A surface that combines exposed strands with a charged helix poses a mixed chemical problem: a binder must satisfy backbone hydrogen-bonding groups, cover nonpolar side chains and accommodate nearby charges. The target here was such a surface on an ATPase from an unclassified member of the Autographiviridae, and the starting design was an 89-residue minibinder. All structures, and the effects of all mutations, were computed rather than measured.

Target sequence: MKPTLYIIRGLPGSGKSTLAAHIVSGYAERDLNAITVEAEQFFVSSNGHKETYSFDRRFLGAAHDECYGRTMRYLRSGYSVVVANTFSTQREVDRYLTGLERTGMNKTVDVQIIKCVGKFRSPHRVPSRAIEKMKDRWQDVPNEVTFNGDLA

Starting binder: MKSSNVDIKVFLKKKDGSEAKAYIQYNINNGIFLIILRVKKDALVVLKVDPEKDIDLDEFKFFLSDEVLKKLKKKLKKKGKELKKKFKK

This is the structural model for those sequences.
């Protein structure tokens, strides 16, 4: 079975995390290894019964570096990986594609790029100005497919 | 790059006799189908298919019969030819 790297991109509230969870569940239904990876996971801590989220902008670069590194490590181990971040720019997506090339995994790992465009309640209130900046910087990426959550 | 404007929604019979909803999107720029099959309320299977190459639907095999898979493969090849002609001339 060839691993697949799914790059799930979209604005806050666009349905990225839900899509990612459903893809991983589809792998679980077939007893195949898959995992979600997100930069936001860097800021989450758990003590066995409680999760806390402690965002710190000073470590945003480290969070993305850790997300990328974890992605490459799981792919090398034979997992399919669903990376769900905003990915507003082509450079952010290209980091992962270049990573596959540099490691030779571009020959053994399939890639699917999915842009989420749904509008759902955000579990965290993101300021309108931040969302506007994300829209202003948004770059479409070659070979991406648009997903609007229309599979009820 | 522009996403495909050709979206197709189909119902596929599962092995247990129930229907599964599938979202199929054809990308006009590269000629590739993306197929998203809802296998349970909270579970999706995603597959990329090039209709001009050997179509491998084995990822759907756990949920769909060989008969359904053969029919789906045939329809994807036919629709791929139709859409390529329509948009590429």
């Amino acid at each position: 079975m060839k691993p697949t790297l799914y790059i799930i991109r979209g604005l806050p509230g666009s349905g990225k995390s839900t899509l990612a969870a459903h893809i991983v569940s589809g792998y679980a239904e077939r007893d195949l290894n898959a995992i979600t990876v997100e930069a936001e996971q860097f800021f989450v801590s758990s003590n066995g019964h409680k999760e806390t989220y402690s965002f710190d902008r000073r470590f945003l670069g480290a969070a993305h570096d850790e997300c990328y590194g974890r992605t490459m490590r799981y792919l090398r181990s034979g997992y399919s990986v669903v990376v769900a971040n905003t990915f507003s720019t082509q450079r952010e997506v290209d980091r992962y594609l270049t990573g596959l090339e540099r490691t030779g995994m571009n020959k053994t790992v399939d890639v699917q790029i999915i842009k989420c465009v749904g509008k759902f309640r955000s579990p965290h209130r993101v300021p309108s100005r931040a969302i506007e900046k994300m829209k202003d910087r948004w770059q479409d990426v070659p070979n991406e497919v648009t997903f609007n959550g229309d599979l009820a | 790059m522009k996403s495909s404007n050709v979206d197709i929604k189909v119902f596929l019979k599962k092995k247990d006799g129930s229907e599964a909803k599938a979202y199929i999107q054809y990308n006009i720029n590269n000629g590739i189908f993306l197929i998203i099959l809802r296998v349970k309320k909270d579970a999706l299977v995603v597959l990329k298919v090039d209709p001009e190459k050997d179509i491998d639907l084995d990822e759907f095999k756990f949920f769909l019969s060989d008969e359904v898979l053969k029919k789906l493969k045939k329809k994807l090849k036919k629709k791929g030819k139709e859409l390529k002609k329509k948009f590429k001339k």

Residues belong to the binder unless assigned to the target. Initially, binder strands 2 and 3 covered target V145, F147 and L151, while strand 4 and the loop bearing E59, F62 and F63 met the target helix around H22–R30. Each variant was compared with the parent sequence, meaning the best design up to that point.

When K9A+Q25W was introduced, predicted affinity rose. On strand 2, W25 kept the glutamine's contact with target V145 and hydrogen bond to the target T146 backbone, and also reached target F147, plausibly covering more nonpolar surface. A9 gave up only a marginal contact with target D150, which now formed a salt bridge with K21 and a backbone hydrogen bond with Y23. Both mutations were carried forward.

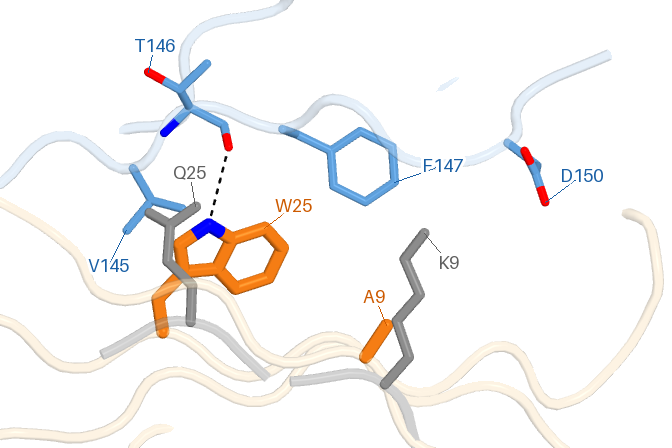
Q25W and K9A near target V145, T146, F147 and D150, with old side chains gray, new ones orange and target residues blue. These views use one predicted model apiece and draw its polar contacts as dashes; the discussion ignores those that don't recur across predictions.

Computationally, the variant carrying R38H+D42L+F63Y bound far less well than the parent sequence. On strand 3, the shorter H38 lost arginine's hydrogen bonds to target H22 and the target D150 backbone. In the loops, L42 lost a backbone hydrogen bond to target S25, and Y63 drew away from target E29 and R30. Any of these losses could have contributed.

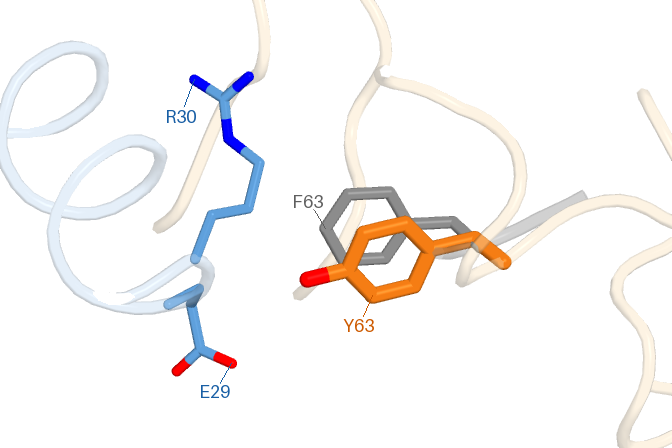
F63Y beside target E29 and R30.

The binder with D7Q+L44V was expected to bind less avidly than the parent sequence. Q7, on strand 1, only grazed target N148. V44, on strand 4, retained backbone pairing with target H22 and added contact with target I23, but the binder shifted, and Y23 left target F147 and G149. The β-branched valine may have seated differently against the helix.

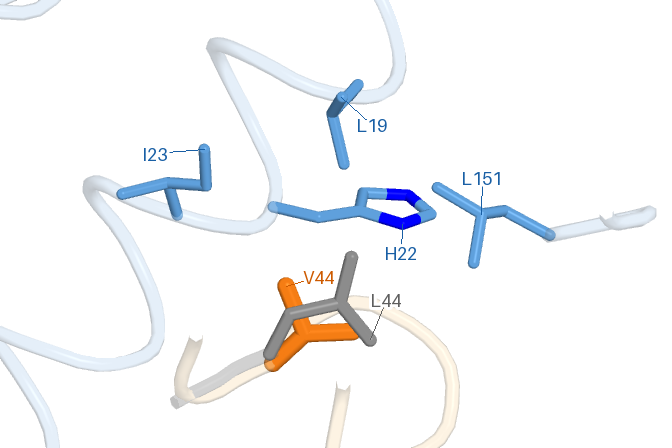
L44V among target L19, H22, I23 and L151.

K2R+S3L+D42N appeared inconsequential for predicted binding and was not retained. Neither R2 nor L3, in the N-terminal loop, touched the target steadily. N42 lost the backbone hydrogen bond to target S25, suggesting that neither this bond nor the aspartate's charge was essential.

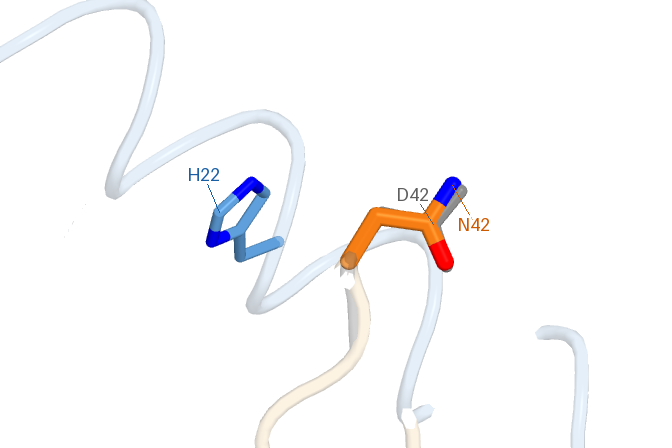
D42N next to target H22.

The sequence containing K2E+D42N+A43I bound more loosely in the prediction. On strand 4, I43 extended beyond alanine's contact with target S25 to target E29, which lost its salt bridge with K40. Since D42N had been tolerated and E2 scarcely met the target, crowding by isoleucine was a plausible cause.

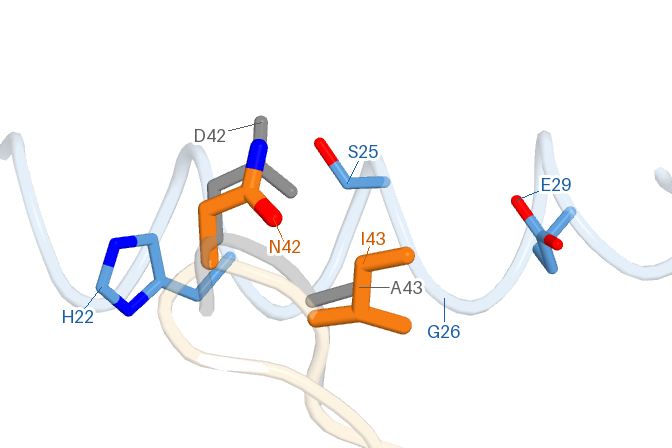
A43I and D42N near target H22, S25, G26 and E29.

With L34S+D42L+F62W, predicted binding went down sharply. On strand 3, the small, polar S34 kept contact with target V145 but not target Q112, probably leaving a gap. L42 rested on target H22 without the bond to target S25, and R38 lost its hydrogen bonds to the target. W62 lay against target R30, as phenylalanine had.

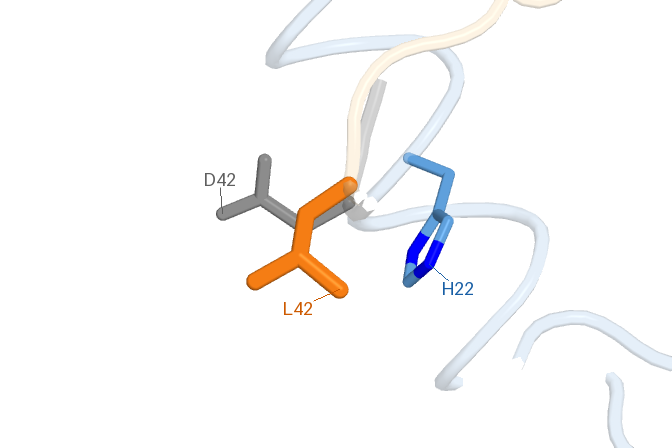
D42L beside target H22.

When N29F+L34M+I36L was introduced, predicted affinity fell steeply. M34 added contact with target I114, L36 still met target F147, and F29, in a loop, had no stable partner. The hydrogen bond to target N143 passed from N27 to N30. These modest changes did not explain so large a loss.

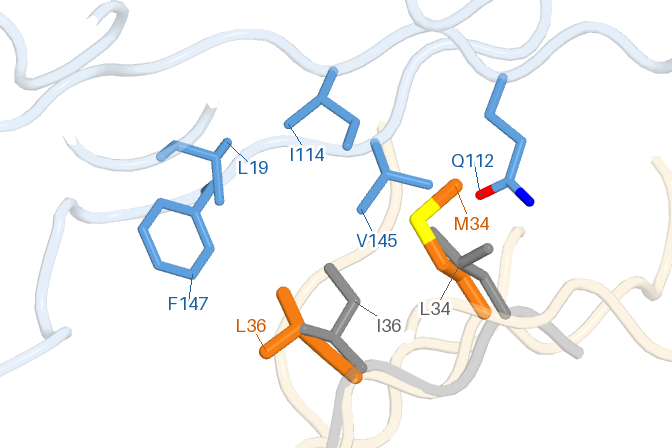
L34M and I36L facing target L19, Q112, I114, V145 and F147.

The variant carrying Y23N+L44Y+V45H was computed to bind much less favorably than the parent sequence. No reliable placement emerged, so the new contacts were unknown. The mutations removed an aromatic ring from target F147 and G149, and put larger, more polar groups where aliphatic side chains had met target H22 and R30.

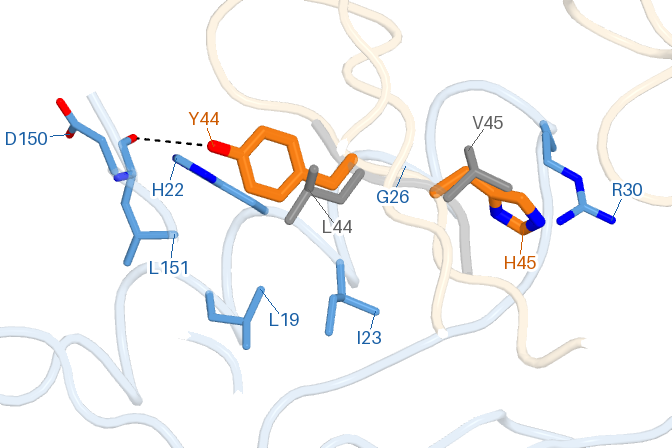
L44Y and V45H with target L19, H22, I23, G26, R30, D150 and L151.

The binder with A43P+E59L+F63L was expected to bind far less avidly than the parent sequence. Its position on the target was also uncertain. Proline lacks an amide hydrogen and may have distorted strand 4 beside the L44 backbone pairing. The leucines replaced a glutamate salt-bridged to target R30 and an aromatic ring lying against target E29 and R30.

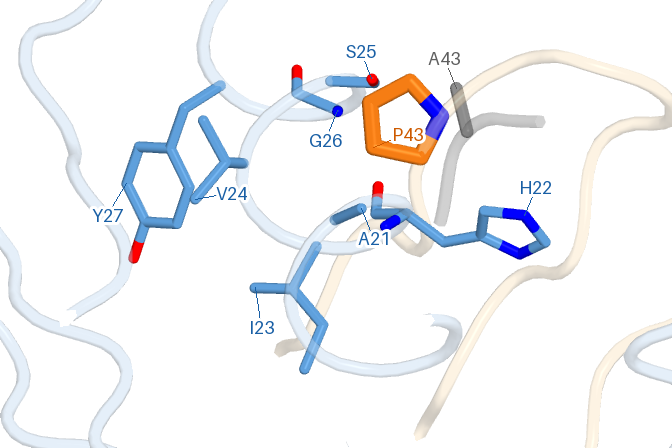
A43P, laid onto the parent's pose, alongside target residues A21 through Y27.

S3K+K21P+K41P appeared unfavorable to predicted binding. P21 removed the salt bridge to target D150, and Y23, on the same strand, lost its hydrogen bond to that residue's backbone, perhaps because proline disturbed strand 2. K3 had no lasting contact, and P41, like the lysine before it, only brushed target H22.

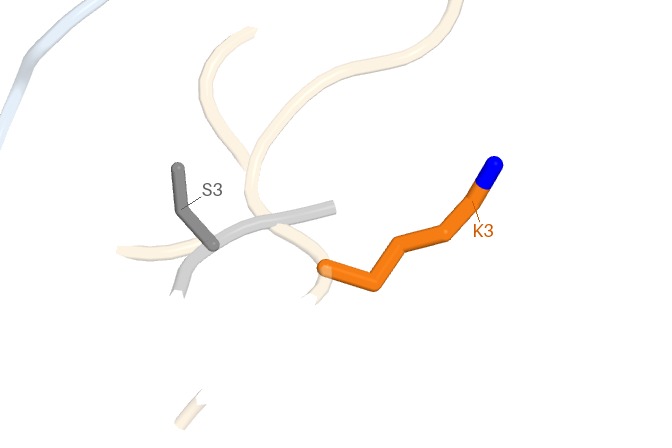
S3K, with the old binder laid onto the new pose and no target residue close enough to draw.

The sequence containing D7Q+W25I+R38K bound more tightly in the prediction. Q7 formed a hydrogen bond to target N148, where aspartate had lacked a partner. I25 kept only the contact with target V145, K38 lost arginine's hydrogen bonds, and the K21 salt bridge disappeared. However, N5 and N27 gained hydrogen bonds to the backbone of target T146 and E144, respectively. The smaller residue 25 may have let the binder settle along this segment. All three mutations were carried forward.

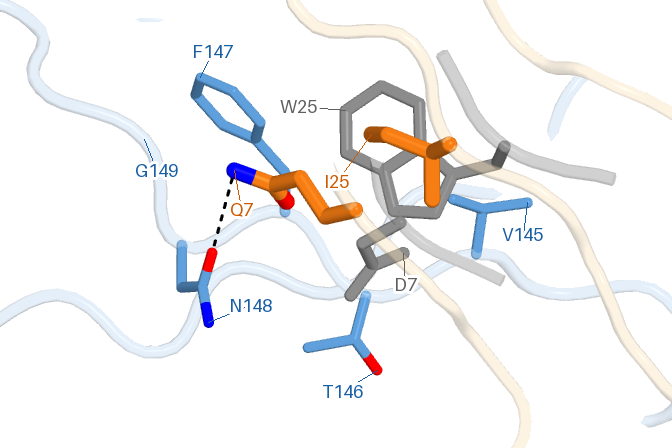
W25I and D7Q along target V145, T146, F147, N148 and G149.

With Y23A+K40A+K41Y, predicted binding dropped greatly. A23 touched target L151 but replaced neither the ring's packing on target F147 and G149 nor the hydrogen bond to the target D150 backbone. On strand 3, A40 abolished the salt bridge to target E29, which Y41 barely reached. The two truncations probably weakened both sides of the site.

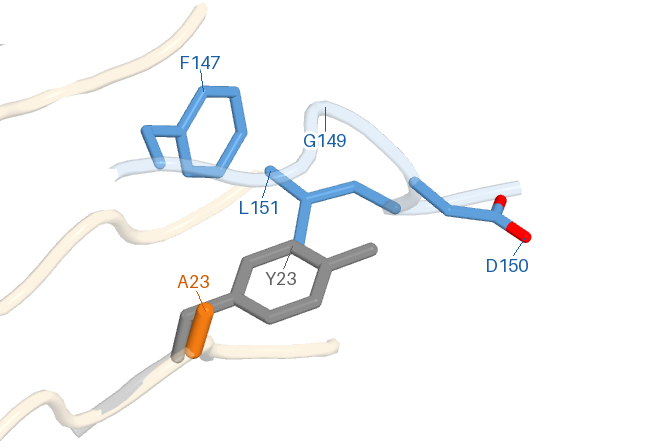
Y23A near target F147, G149, D150 and L151.

When Q7N+F62I was introduced, predicted affinity held, and the parent sequence was kept. The shorter N7 lost the hydrogen bond to target N148, and I62 made only slight contact with target R30. Both interactions therefore seemed dispensable in this background.

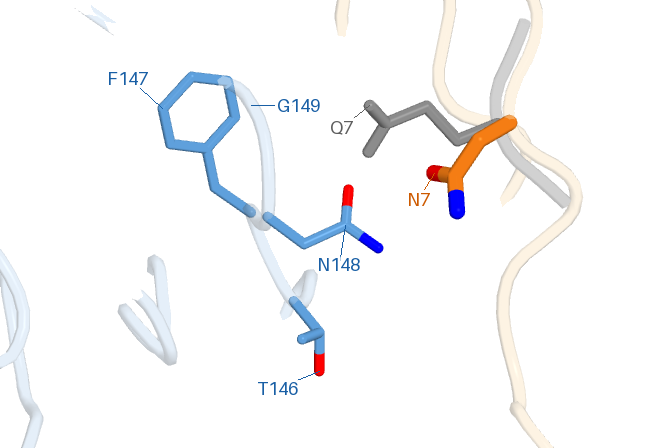
Q7N beside target T146, F147, N148 and G149.

Computationally, the variant carrying I36A+K38N+D42L bound far less well than the parent sequence. A36 no longer reached target F147, probably leaving nonpolar surface uncovered, and N38 lost lysine's light contacts with the target C terminus. L42 loosened from target H22 and S25. D42L had recurred in large losses, though never alone.

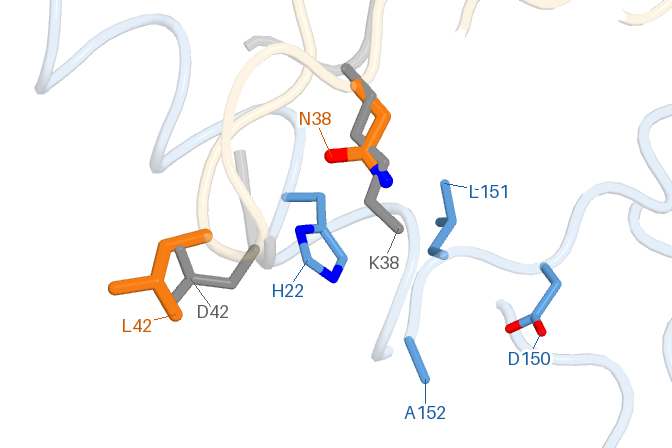
D42L and K38N with target H22, D150, L151 and A152.

The binder with N5S+E59I+K89R was expected to bind more avidly than the parent sequence. On strand 1, the smaller S5 preserved contact with target V145 and the hydrogen bond to the target T146 backbone. Nearby, Q7 switched to the backbone of target N148 and I25 reached target F147, suggesting a closer fit. I59 traded the salt bridge with target R30 for packing against that residue, whereas R89 made no steady contact. All three were carried forward, their contributions unresolved.

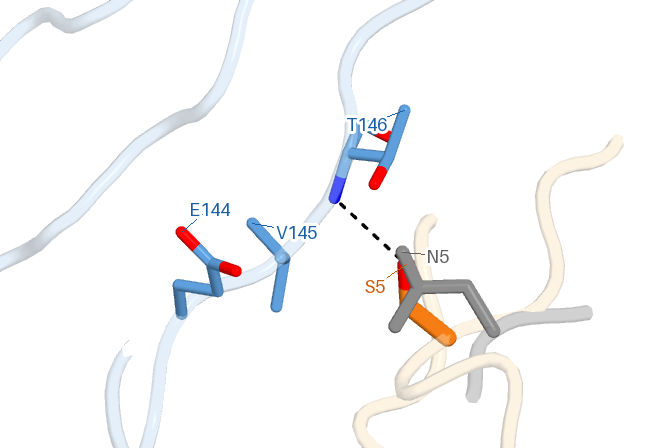
N5S against target E144, V145 and T146.

Q7F+L34V+L44N appeared strongly unfavorable to predicted binding. No dependable complex was obtained. Phenylalanine could not supply glutamine's side-chain hydrogen bonding at target N148, valine shortened the side chain facing target Q112 and I114, and asparagine put a polar amide where leucine had covered target H22.

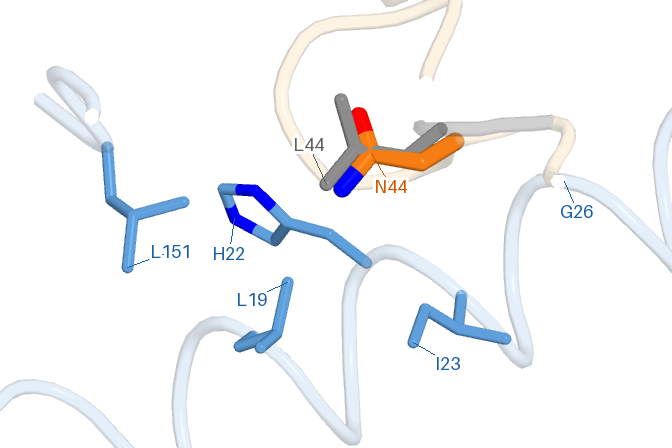
L44N, laid onto the parent's pose, among target L19, H22, I23, G26 and L151.

The sequence containing S5T+Y23F+K41E bound more loosely in the prediction. F23 still lay on target F147 and G149 but lacked the hydroxyl to bond with the target D150 backbone. T5 kept contact with target V145 yet lost its bond to the target T146 backbone, and E41 remained peripheral. The two missing hydrogen bonds were a plausible explanation.

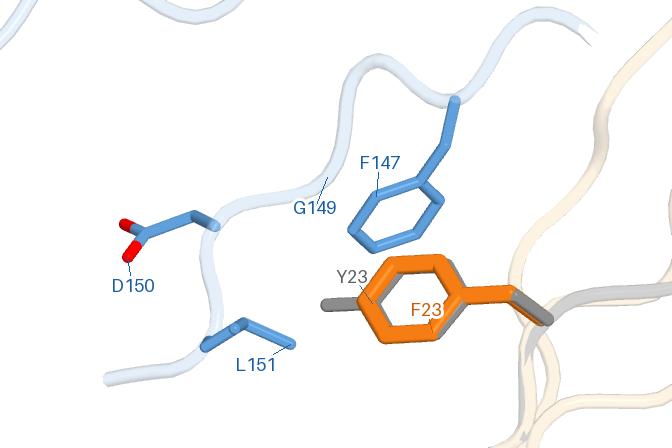
Y23F with target F147, G149, D150 and L151.

The best design overall carried N5S+D7Q+K9A+Q25I+R38K+E59I+K89R relative to the start. It was predicted to bind far better than the starting design, with a confidently modelled interface.

Final binder: MKSSSVQIAVFLKKKDGSEAKAYIIYNINNGIFLIILKVKKDALVVLKVDPEKDIDLDIFKFFLSDEVLKKLKKKLKKKGKELKKKFKR

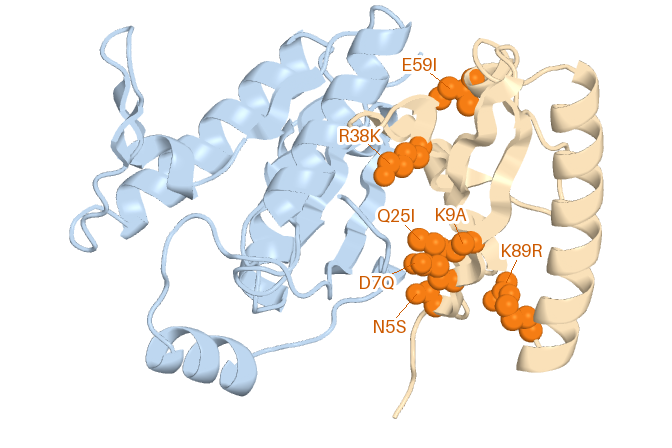
The whole final complex, with the target pale blue, the binder pale orange and side chains that differ from the start as orange spheres.

Along the target's C-terminal segment, the predictions favored nonpolar packing flanked by hydrogen bonds to exposed backbone. I25 and I36 covered target F147, and L34 met target Q112 and I114. Small, polar S5 bonded to target T146, while Y23 offered both a ring for target F147 and a hydroxyl for target D150. Position 7 accepted either amide side chain.

At the target helix, they favored a small A43, aliphatic residues at 44–46 with L44 paired by its backbone to target H22, aspartate or asparagine at 42, and a positive K40 opposite target E29. I59 and F63 packed against target R30 without needing a salt bridge. The predictions disfavored variants with proline in the contacting strands, leucine at 42, bulk at 43, or replacements of Y23, L34, I36 or L44, although every such mutation was made alongside others.